# Reading a minibinder interface through its mutations

The target was a dinitrogenase iron-molybdenum cofactor biosynthesis domain-containing protein from Bacteroidia.

Target sequence: MNKIFAISSNGKTEKSFLDLRFGKCENVVIYNGDSGQYNILENPYKNSDHSGVQLIKFLKKEGVSVIITGEVGPAVSDMIHKEKLQLVLLQEEKIKIDEIIARLSKKPG

Starting 78-residue minibinder: EEEELVEFKEGVELRSVEFPLSDKVRAVLYFYLGEDGSFWATVYFEGEKFTREDMRKFRRFIRREAREYRRERRRRRQ

The predicted pose of the binder on its target:
Amino acid sequence: MNKIFAISSNGKTEKSFLDLRFGKCENVVIYNGDSGQYNILENPYKNSDHSGVQLIKFLKKEGVSVIITGEVGPAVSDMIHKEKLQLVLLQEEKIKIDEIIARLSKKPG
Amino acid sequence: EEEELVEFKEGVELRSVEFPLSDKVRAVLYFYLGEDGSFWATVYFEGEKFTREDMRKFRRFIRREAREYRRERRRRRQ
């Protein structure tokens, strides 16, 4: 019921755009859907081998259950399925982090 | 399972699709159109041992859907 989201970002602020790369994204936004609070963190694995898998493991430790990004590869897709994470794929080149958060923060009832 | 979908207010669900990637894996997709014209999909993967070819098919399918949507929007504006 309570969901924590990870959003791949190409920058350090909410005015940044969605980074279409998941494992190599510059920053990750961790948004708590219950509280409406979020943090923007540098991706510690952006220059690592197997960066996507390592990022998933990190996000799971942060309590994330939903991944919002542009593209994922086969190893990440396997982990998303195995870890029962939800995946949201955005196909827009210029959607801002604050626009995504605004969509998540509007609960129907 | 009724609480598994991400909800985006101000958006309209266009359709849902079950897309077989191979004999072992498939994707269930829910496509959305936002009020601002944004287009996205919520995806659930089923199965194991995704291959690079599976992901190529998946990416091609998603990109085709996005192009069809953009073409439809452009026609309406004309």

The site centred on a target strand, Gln86 to Leu90, which paired with the binder's third strand through backbone hydrogen bonds. On one side, binder Phe45, Phe50 and Met55 met the target helix carrying Pro74 and Ser77. On the other, binder Phe8 and Trp40 lay against target Val88 and Arg103.

All structures and binding outcomes here were computed, and none was measured experimentally. Each mutant was built on and compared with the reference, the best design up to that point.

## 1. G11H

Binder Gly11 sat in a loop without steady target contact. G11H was evaluated for its effect on binding, and the prediction was strongly favorable. This mutant became the reference.

His11 made no steady contact either, although binder Trp40 gained packing against target Ile95 and some contacts elsewhere disappeared. Replacing flexible glycine may have steadied the loop.

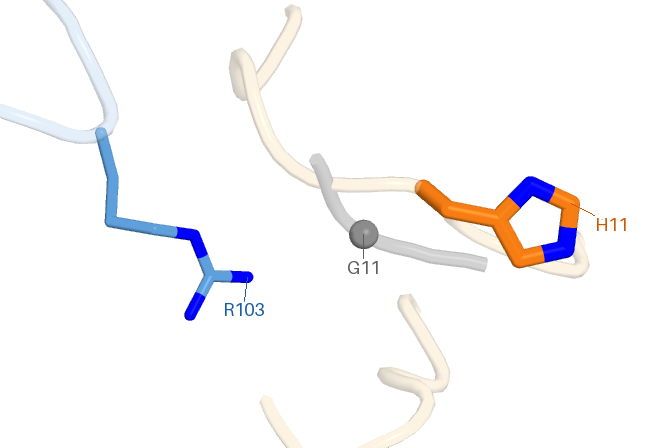
G11H near target Arg103, with the old residue in gray, the new in orange and the target in blue. Each close-up shows one of several predicted models, with close polar atoms joined by dashes; the description keeps to bonds found in a majority of the models.

## 2. V12R

Binder Val12, in the first strand, had no lasting hold on the target. The binder bearing V12R underperformed the reference in predicted binding and was dropped.

Arginine found no target partner either. Valine suits strands, so the cost may have fallen on the binder's own fold.

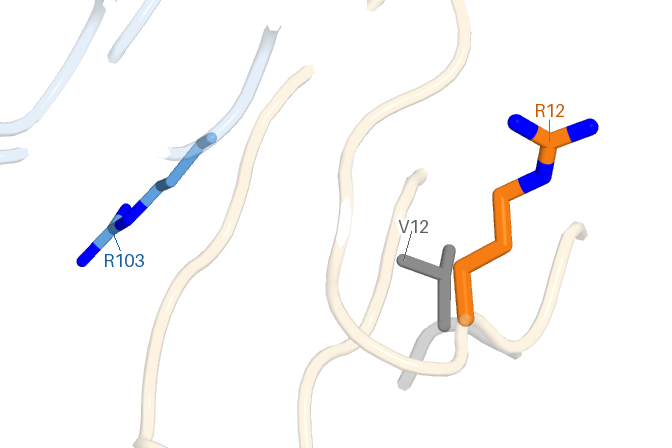
V12R, shown with target Arg103.

## 3. R70K

Arg70, on the binder helix, only grazed target Gln91 and Glu92. R70K was predicted to be neutral for binding, and Arg70 stayed.

Lysine kept the positive charge but made no steady contact, suggesting that those glancing interactions contributed little.

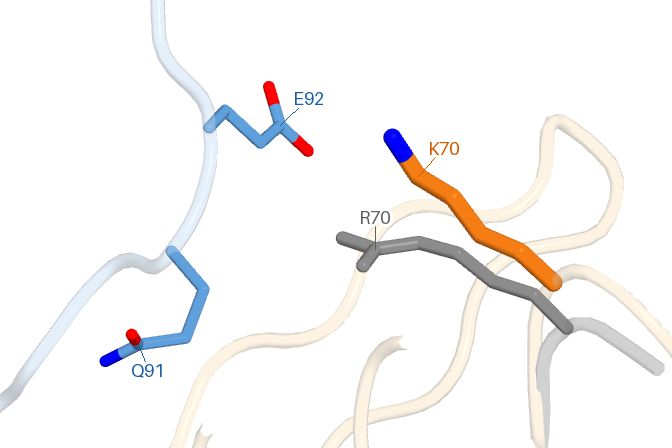
R70K beside target Gln91 and Glu92.

## 4. E7M

Binder loop residue Glu7 brushed target Arg103 and Leu104. With E7M, binding was expected to fall sharply, so the reference stood.

Met7 did not engage the target, and nearby binder residues Glu4, Val6 and Lys9 lost contacts. Removing a negative charge near target Arg103 may have shifted the loop.

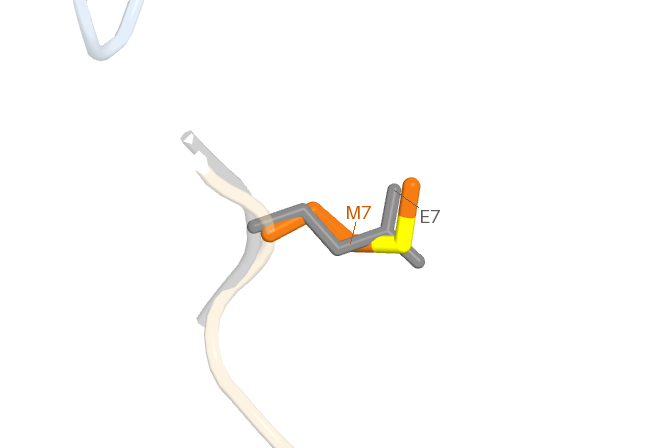
E7M, with no target residue close enough to draw.

## 5. K9F

Binder loop residue Lys9 packed against target Arg103 and hydrogen-bonded to the backbones of that residue and target Lys107. The computed verdict on K9F was unfavorable, and lysine was retained.

Phe9 rested on target Leu104 instead. Binder Leu5 and Phe8 gained packing, but Glu4 lost its hydrogen bonds to the target. The new nonpolar contacts apparently did not repay the lost polar ones.

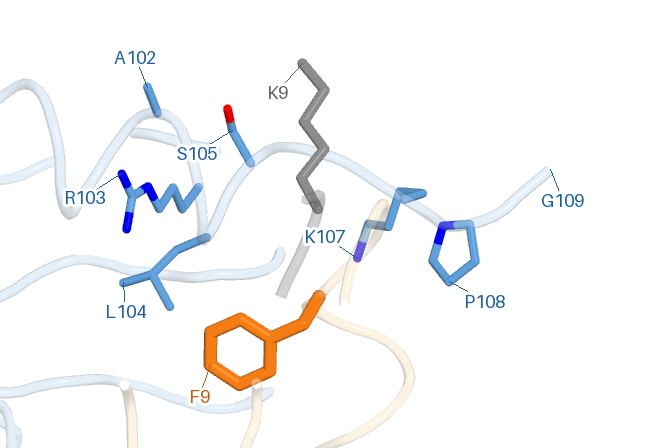
K9F near target Arg103, Leu104 and Lys107.

## 6. E4M

Glu4, in the binder's opening loop, made backbone hydrogen bonds to target Lys3 and Gln86. The E4M mutant was predicted to bind less well than the reference and was set aside.

Met4 only skimmed target Lys3, and binder Val6 lost its hydrogen bond to target Gln86. A side chain can influence backbone bonds, and glutamate perhaps positioned this segment through attraction to the lysine.

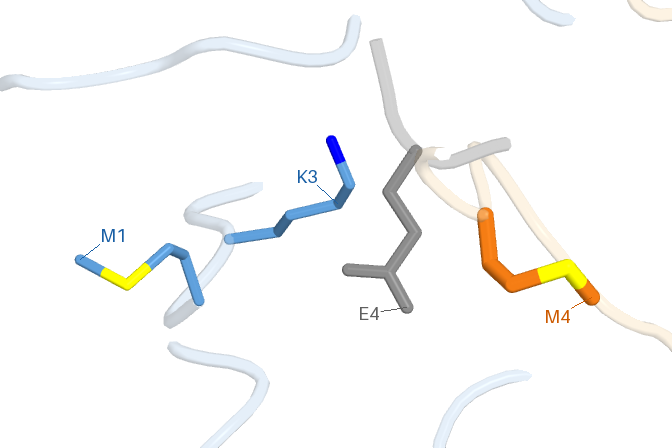
E4M beside target Met1 and Lys3.

## 7. A66L

Ala66, on the binder helix, lightly touched target Gln91. A66L was predicted to be highly detrimental to binding and was not kept.

Leucine packed against target Gln91, but binder Trp40 lost target Ile95 and binder Glu4 lost its bond to target Gln86. The extra bulk may have changed how the whole binder sat.

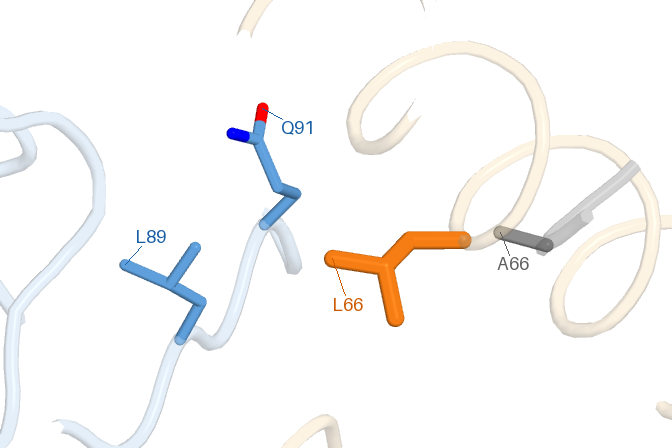
A66L near target Leu89 and Gln91.

## 8. W40Y

Trp40, on the binder's pairing strand, contacted target Leu90, Ile95, Ile100 and Arg103 and hydrogen-bonded to Glu92. With W40Y, predicted binding dropped steeply, so tryptophan remained.

Tyr40 packed only against target Val88 and Leu90. Its single ring probably could not span the largely hydrophobic surface that the indole had covered.

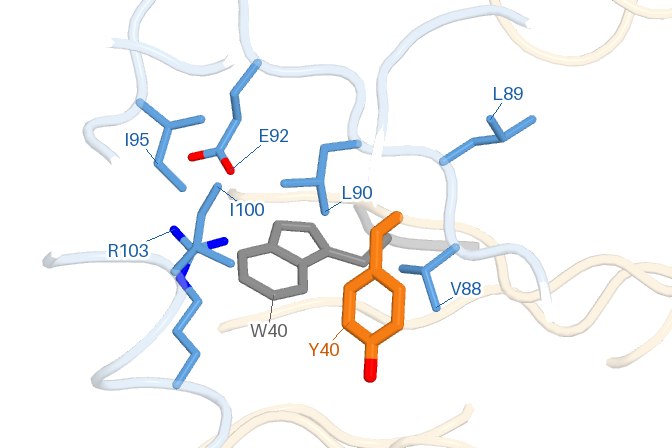
W40Y among target Val88, Leu90, Glu92, Ile95, Ile100 and Arg103.

## 9. F39V

Phe39, on the same binder strand, made only faint contact with target Leu89 through Glu92. The predicted effect of F39V was favorable, and the mutant became the reference.

Val39 packed against target Gln91, paired with its backbone and made a backbone hydrogen bond to Glu92. Binder Trp40 also gained packing on target Glu92. Beta-branched valine favors an extended backbone, which likely helped lengthen the strand pairing.

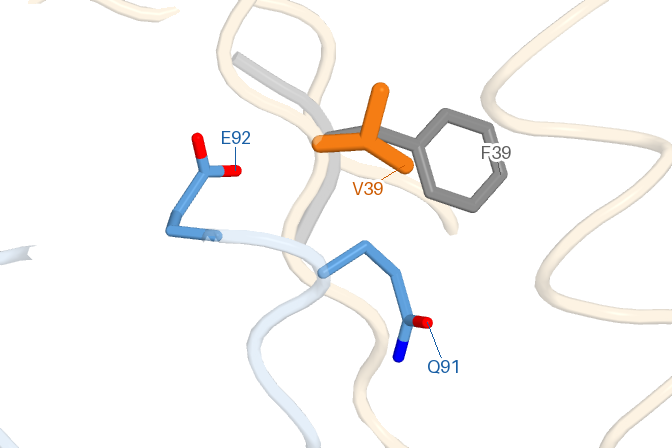
F39V beside target Gln91 and Glu92.

## 10. F45D

Phe45, further along the binder's pairing strand, lay against target Ser77 and Leu87, with a backbone hydrogen bond to His81. The binder bearing F45D fell far below the reference in predicted binding and was discarded.

The mutant could not be placed reliably on the target, so its contacts were unknown. Putting a charge where an aromatic ring had covered leucine was probably costly.

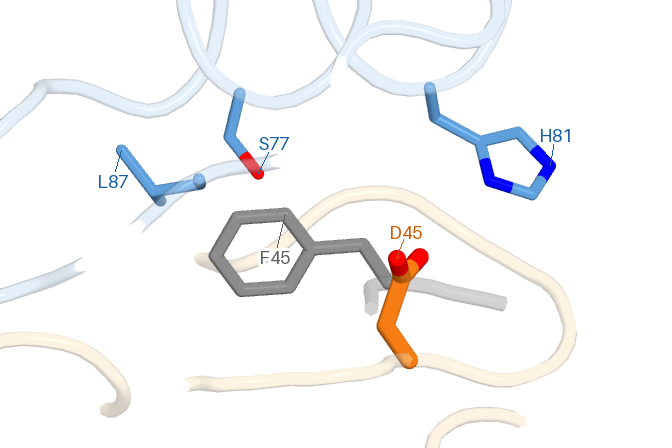
F45D with target Ser77, His81 and Leu87.

## 11. H11F and L29I

Neither binder His11, in a loop, nor Leu29, in the second strand, touched the target steadily. Together, H11F and L29I were predicted to benefit binding, and both entered the reference.

Phe11 packed against target Arg103, Ile29 stayed off the interface, and binder Trp40 gained target Val88. An aromatic ring can interact well with arginine, and isoleucine suits strands, so either mutation could have contributed.

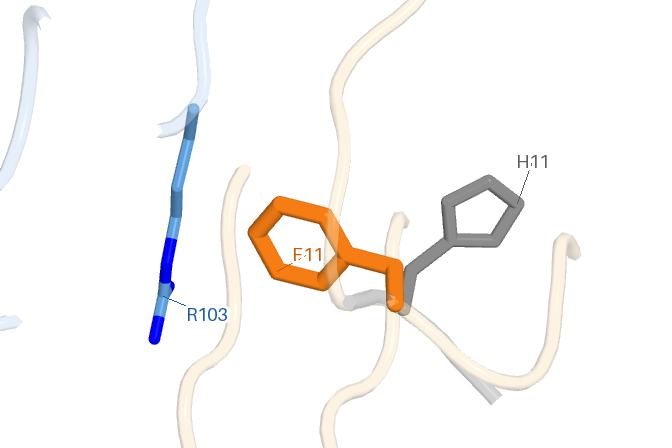
H11F beside target Arg103.

## 12. F50H

Binder loop residue Phe50 covered target Pro74, Ser77 and Asp78. With F50H, binding was expected to go down, and the reference was unchanged.

Histidine kept those contacts and added hydrogen bonds to target Ser77 and Asp78, while binder Trp40 lost its packing on target Glu92. The new bonds may not have repaid the cost of stripping water from a polar ring.

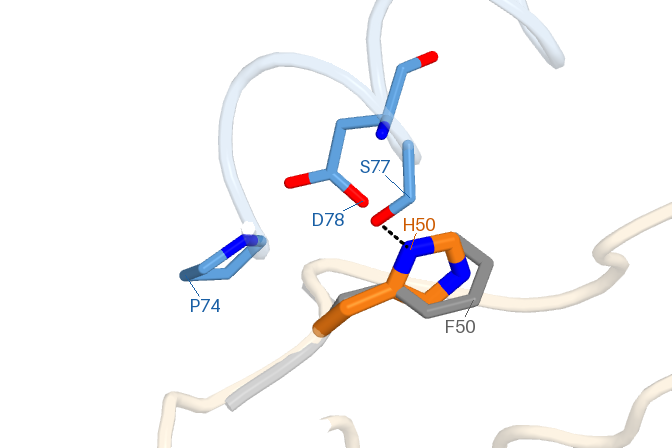
F50H against target Pro74, Ser77 and Asp78.

## 13. L5P

Leu5, in the binder's opening loop, just reached target Gln86. The computed call on L5P was strongly unfavorable, and leucine stayed.

Pro5 grazed target Lys3 and Gln86, while binder Val39 lost its backbone pairing and packing with target Gln91. Proline restricts the backbone and may have altered the binder's seating.

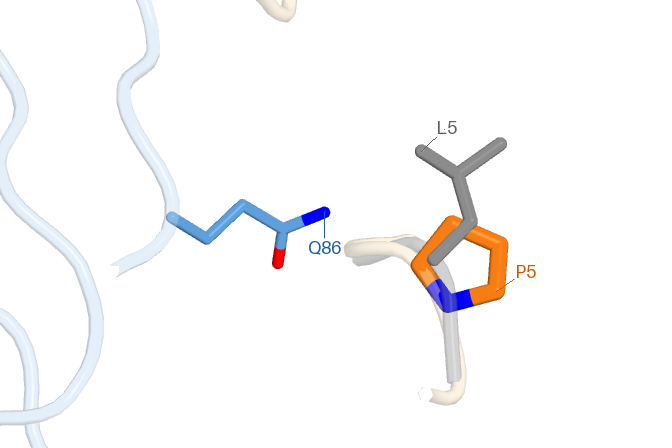
L5P near target Gln86.

## 14. E48R

Binder loop residue Glu48 had marginal contact with target Asp78. The E48R mutant greatly underperformed the reference in the prediction and was dropped.

Despite its opposite charge, Arg48 formed no salt bridge with target Asp78. Binder Ser38 lost its bond to target Arg103, and binder Trp40 lost target Val88 and Glu92. The local contacts did not explain these distant losses.

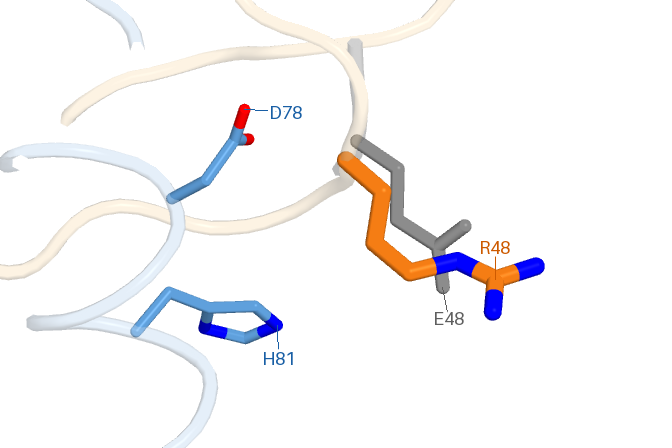
E48R near target Asp78 and His81.

## 15. F11M and W40Y

Binder Phe11 and Trp40 both rested on target Arg103, with the tryptophan also covering target Val88, Leu90, Glu92 and Ile100. F11M with W40Y was predicted to be detrimental, and neither was kept.

Both new residues still reached the arginine, but Tyr40 lost target Glu92 and Ile100, and binder Val39 let go of target Gln91. The smaller ring was a plausible cause, given the earlier W40Y mutant.

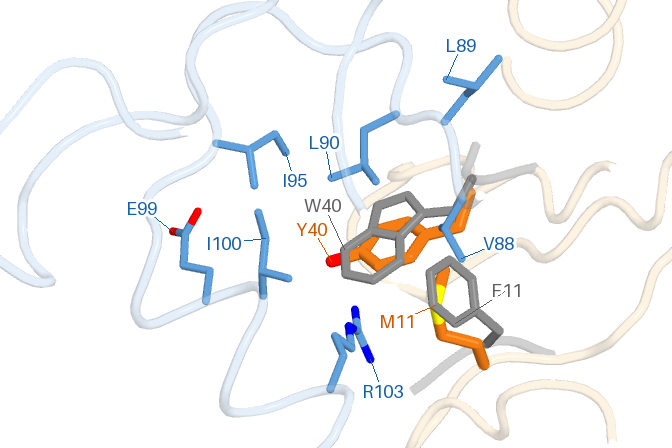
F11M and W40Y with target Val88, Leu90, Ile100 and Arg103.

## 16. L5P and T42V

Binder Leu5 brushed target Gln86, while Thr42, on the binder's pairing strand, skimmed target Gln86 through Val88. With L5P and T42V, modelled binding fell sharply, so the reference stood.

Both replacements made only light contact, and binder Val39 again lost its backbone pairing with target Gln91. L5P alone had produced a large predicted loss, leaving the effect of T42V unclear.

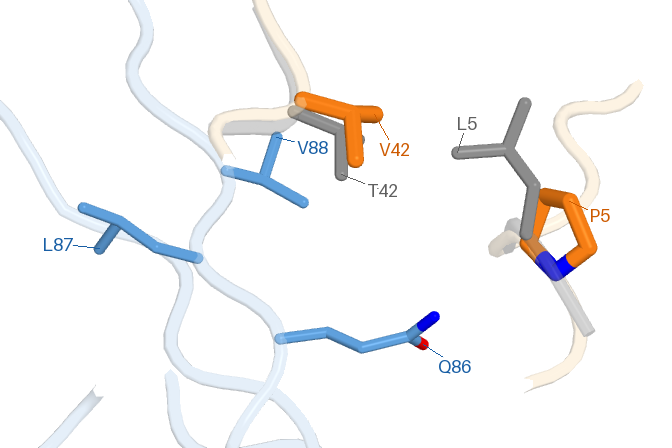
L5P and T42V near target Gln86, Leu87 and Val88.

## 17. E7N and F50K

In the binder's loops, Glu7 lightly touched target Arg103 and Lys106, while Phe50 lay on target Pro74, Ser77 and Asp78. The prediction for E7N with F50K was neutral, and the pair was not adopted.

Asn7 had no steady contact. Lys50 preserved the packing and added a salt bridge and backbone hydrogen bond to target Asp78. Hydrogen bonds lost by binder Glu4, Val6 and Val39 may have offset this, but the two mutations' effects could not be separated.

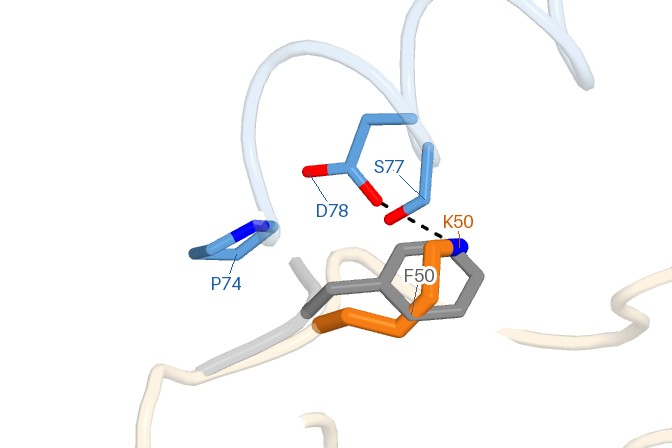
F50K against target Pro74, Ser77 and Asp78.

## 18. W40Y

In the current reference, binder Trp40 spanned target Val88, Leu90, Glu92, Ile100 and Arg103. The binder bearing W40Y alone was predicted to perform far worse and was discarded.

Tyr40 hydrogen-bonded to target Arg103 but lost Glu92 and Ile100, again suggesting inadequate coverage. The milder predicted loss in mutant 15 hinted that F11M had partly compensated.

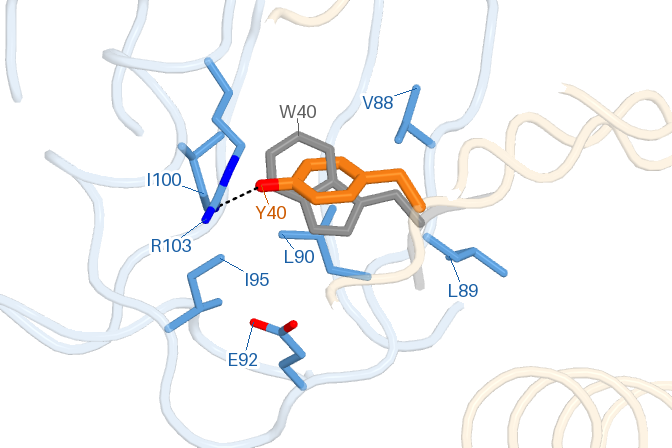
W40Y amid target Val88, Leu90, Glu92, Ile100 and Arg103.

## 19. R15G

Arg15, in the binder's first strand, had no persistent target contact. R15G was predicted to be very harmful to binding, and arginine was retained.

Gly15 also stayed off the interface, yet binder Ser38 lost its bond to target Arg103 and binder Val39 lost target Gln91. Glycine may have loosened the sheet supporting the pairing strand.

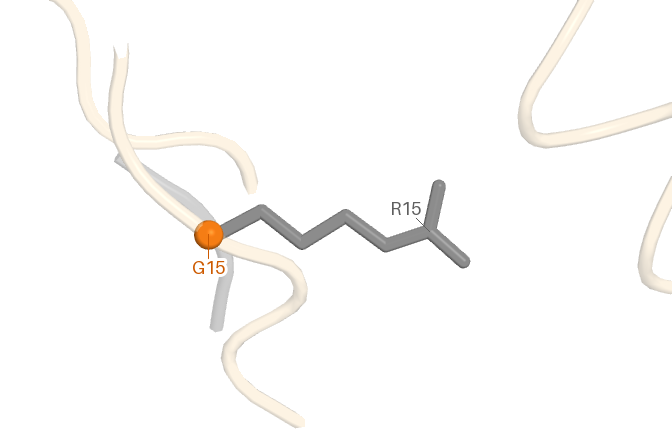
R15G, with no target residue near enough to show.

## The final design and what the predictions favor

The best design carried Phe11 (through G11H, then H11F), L29I and F39V, and was predicted to bind far better than the start.

Final sequence: EEEELVEFKEFVELRSVEFPLSDKVRAVIYFYLGEDGSVWATVYFEGEKFTREDMRKFRRFIRREAREYRRERRRRRQ

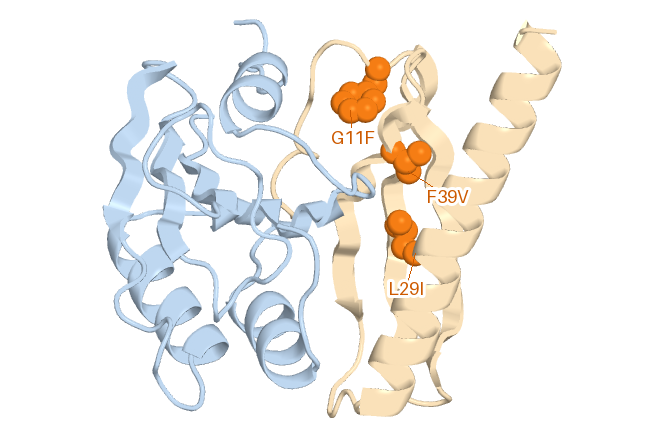
The final complex, with the target in pale blue, the binder in pale orange and side chains changed from the start as orange spheres.

The predictions favored a binder strand whose Val39, Ala41 and Val43 paired with the backbones of target Gln91, Leu89 and Leu87. Along that binder strand, they preferred beta-branched valine at 39, broad tryptophan at 40 and hydrophobic phenylalanine at 45. Binder Phe11 against target Arg103 was favored in combination with Ile29. Binder position 50 suited phenylalanine against the target helix, although lysine was tolerated alongside E7N.

The predictions argued against tyrosine at binder position 40, aspartate at 45, histidine at 50 and the added bulk of leucine at 66. They also favored keeping the binder's charged Glu4, Glu7 and Lys9 over hydrophobic replacements, and avoiding L5P, V12R, R15G and E48R, even though those positions had little or no contact with the target.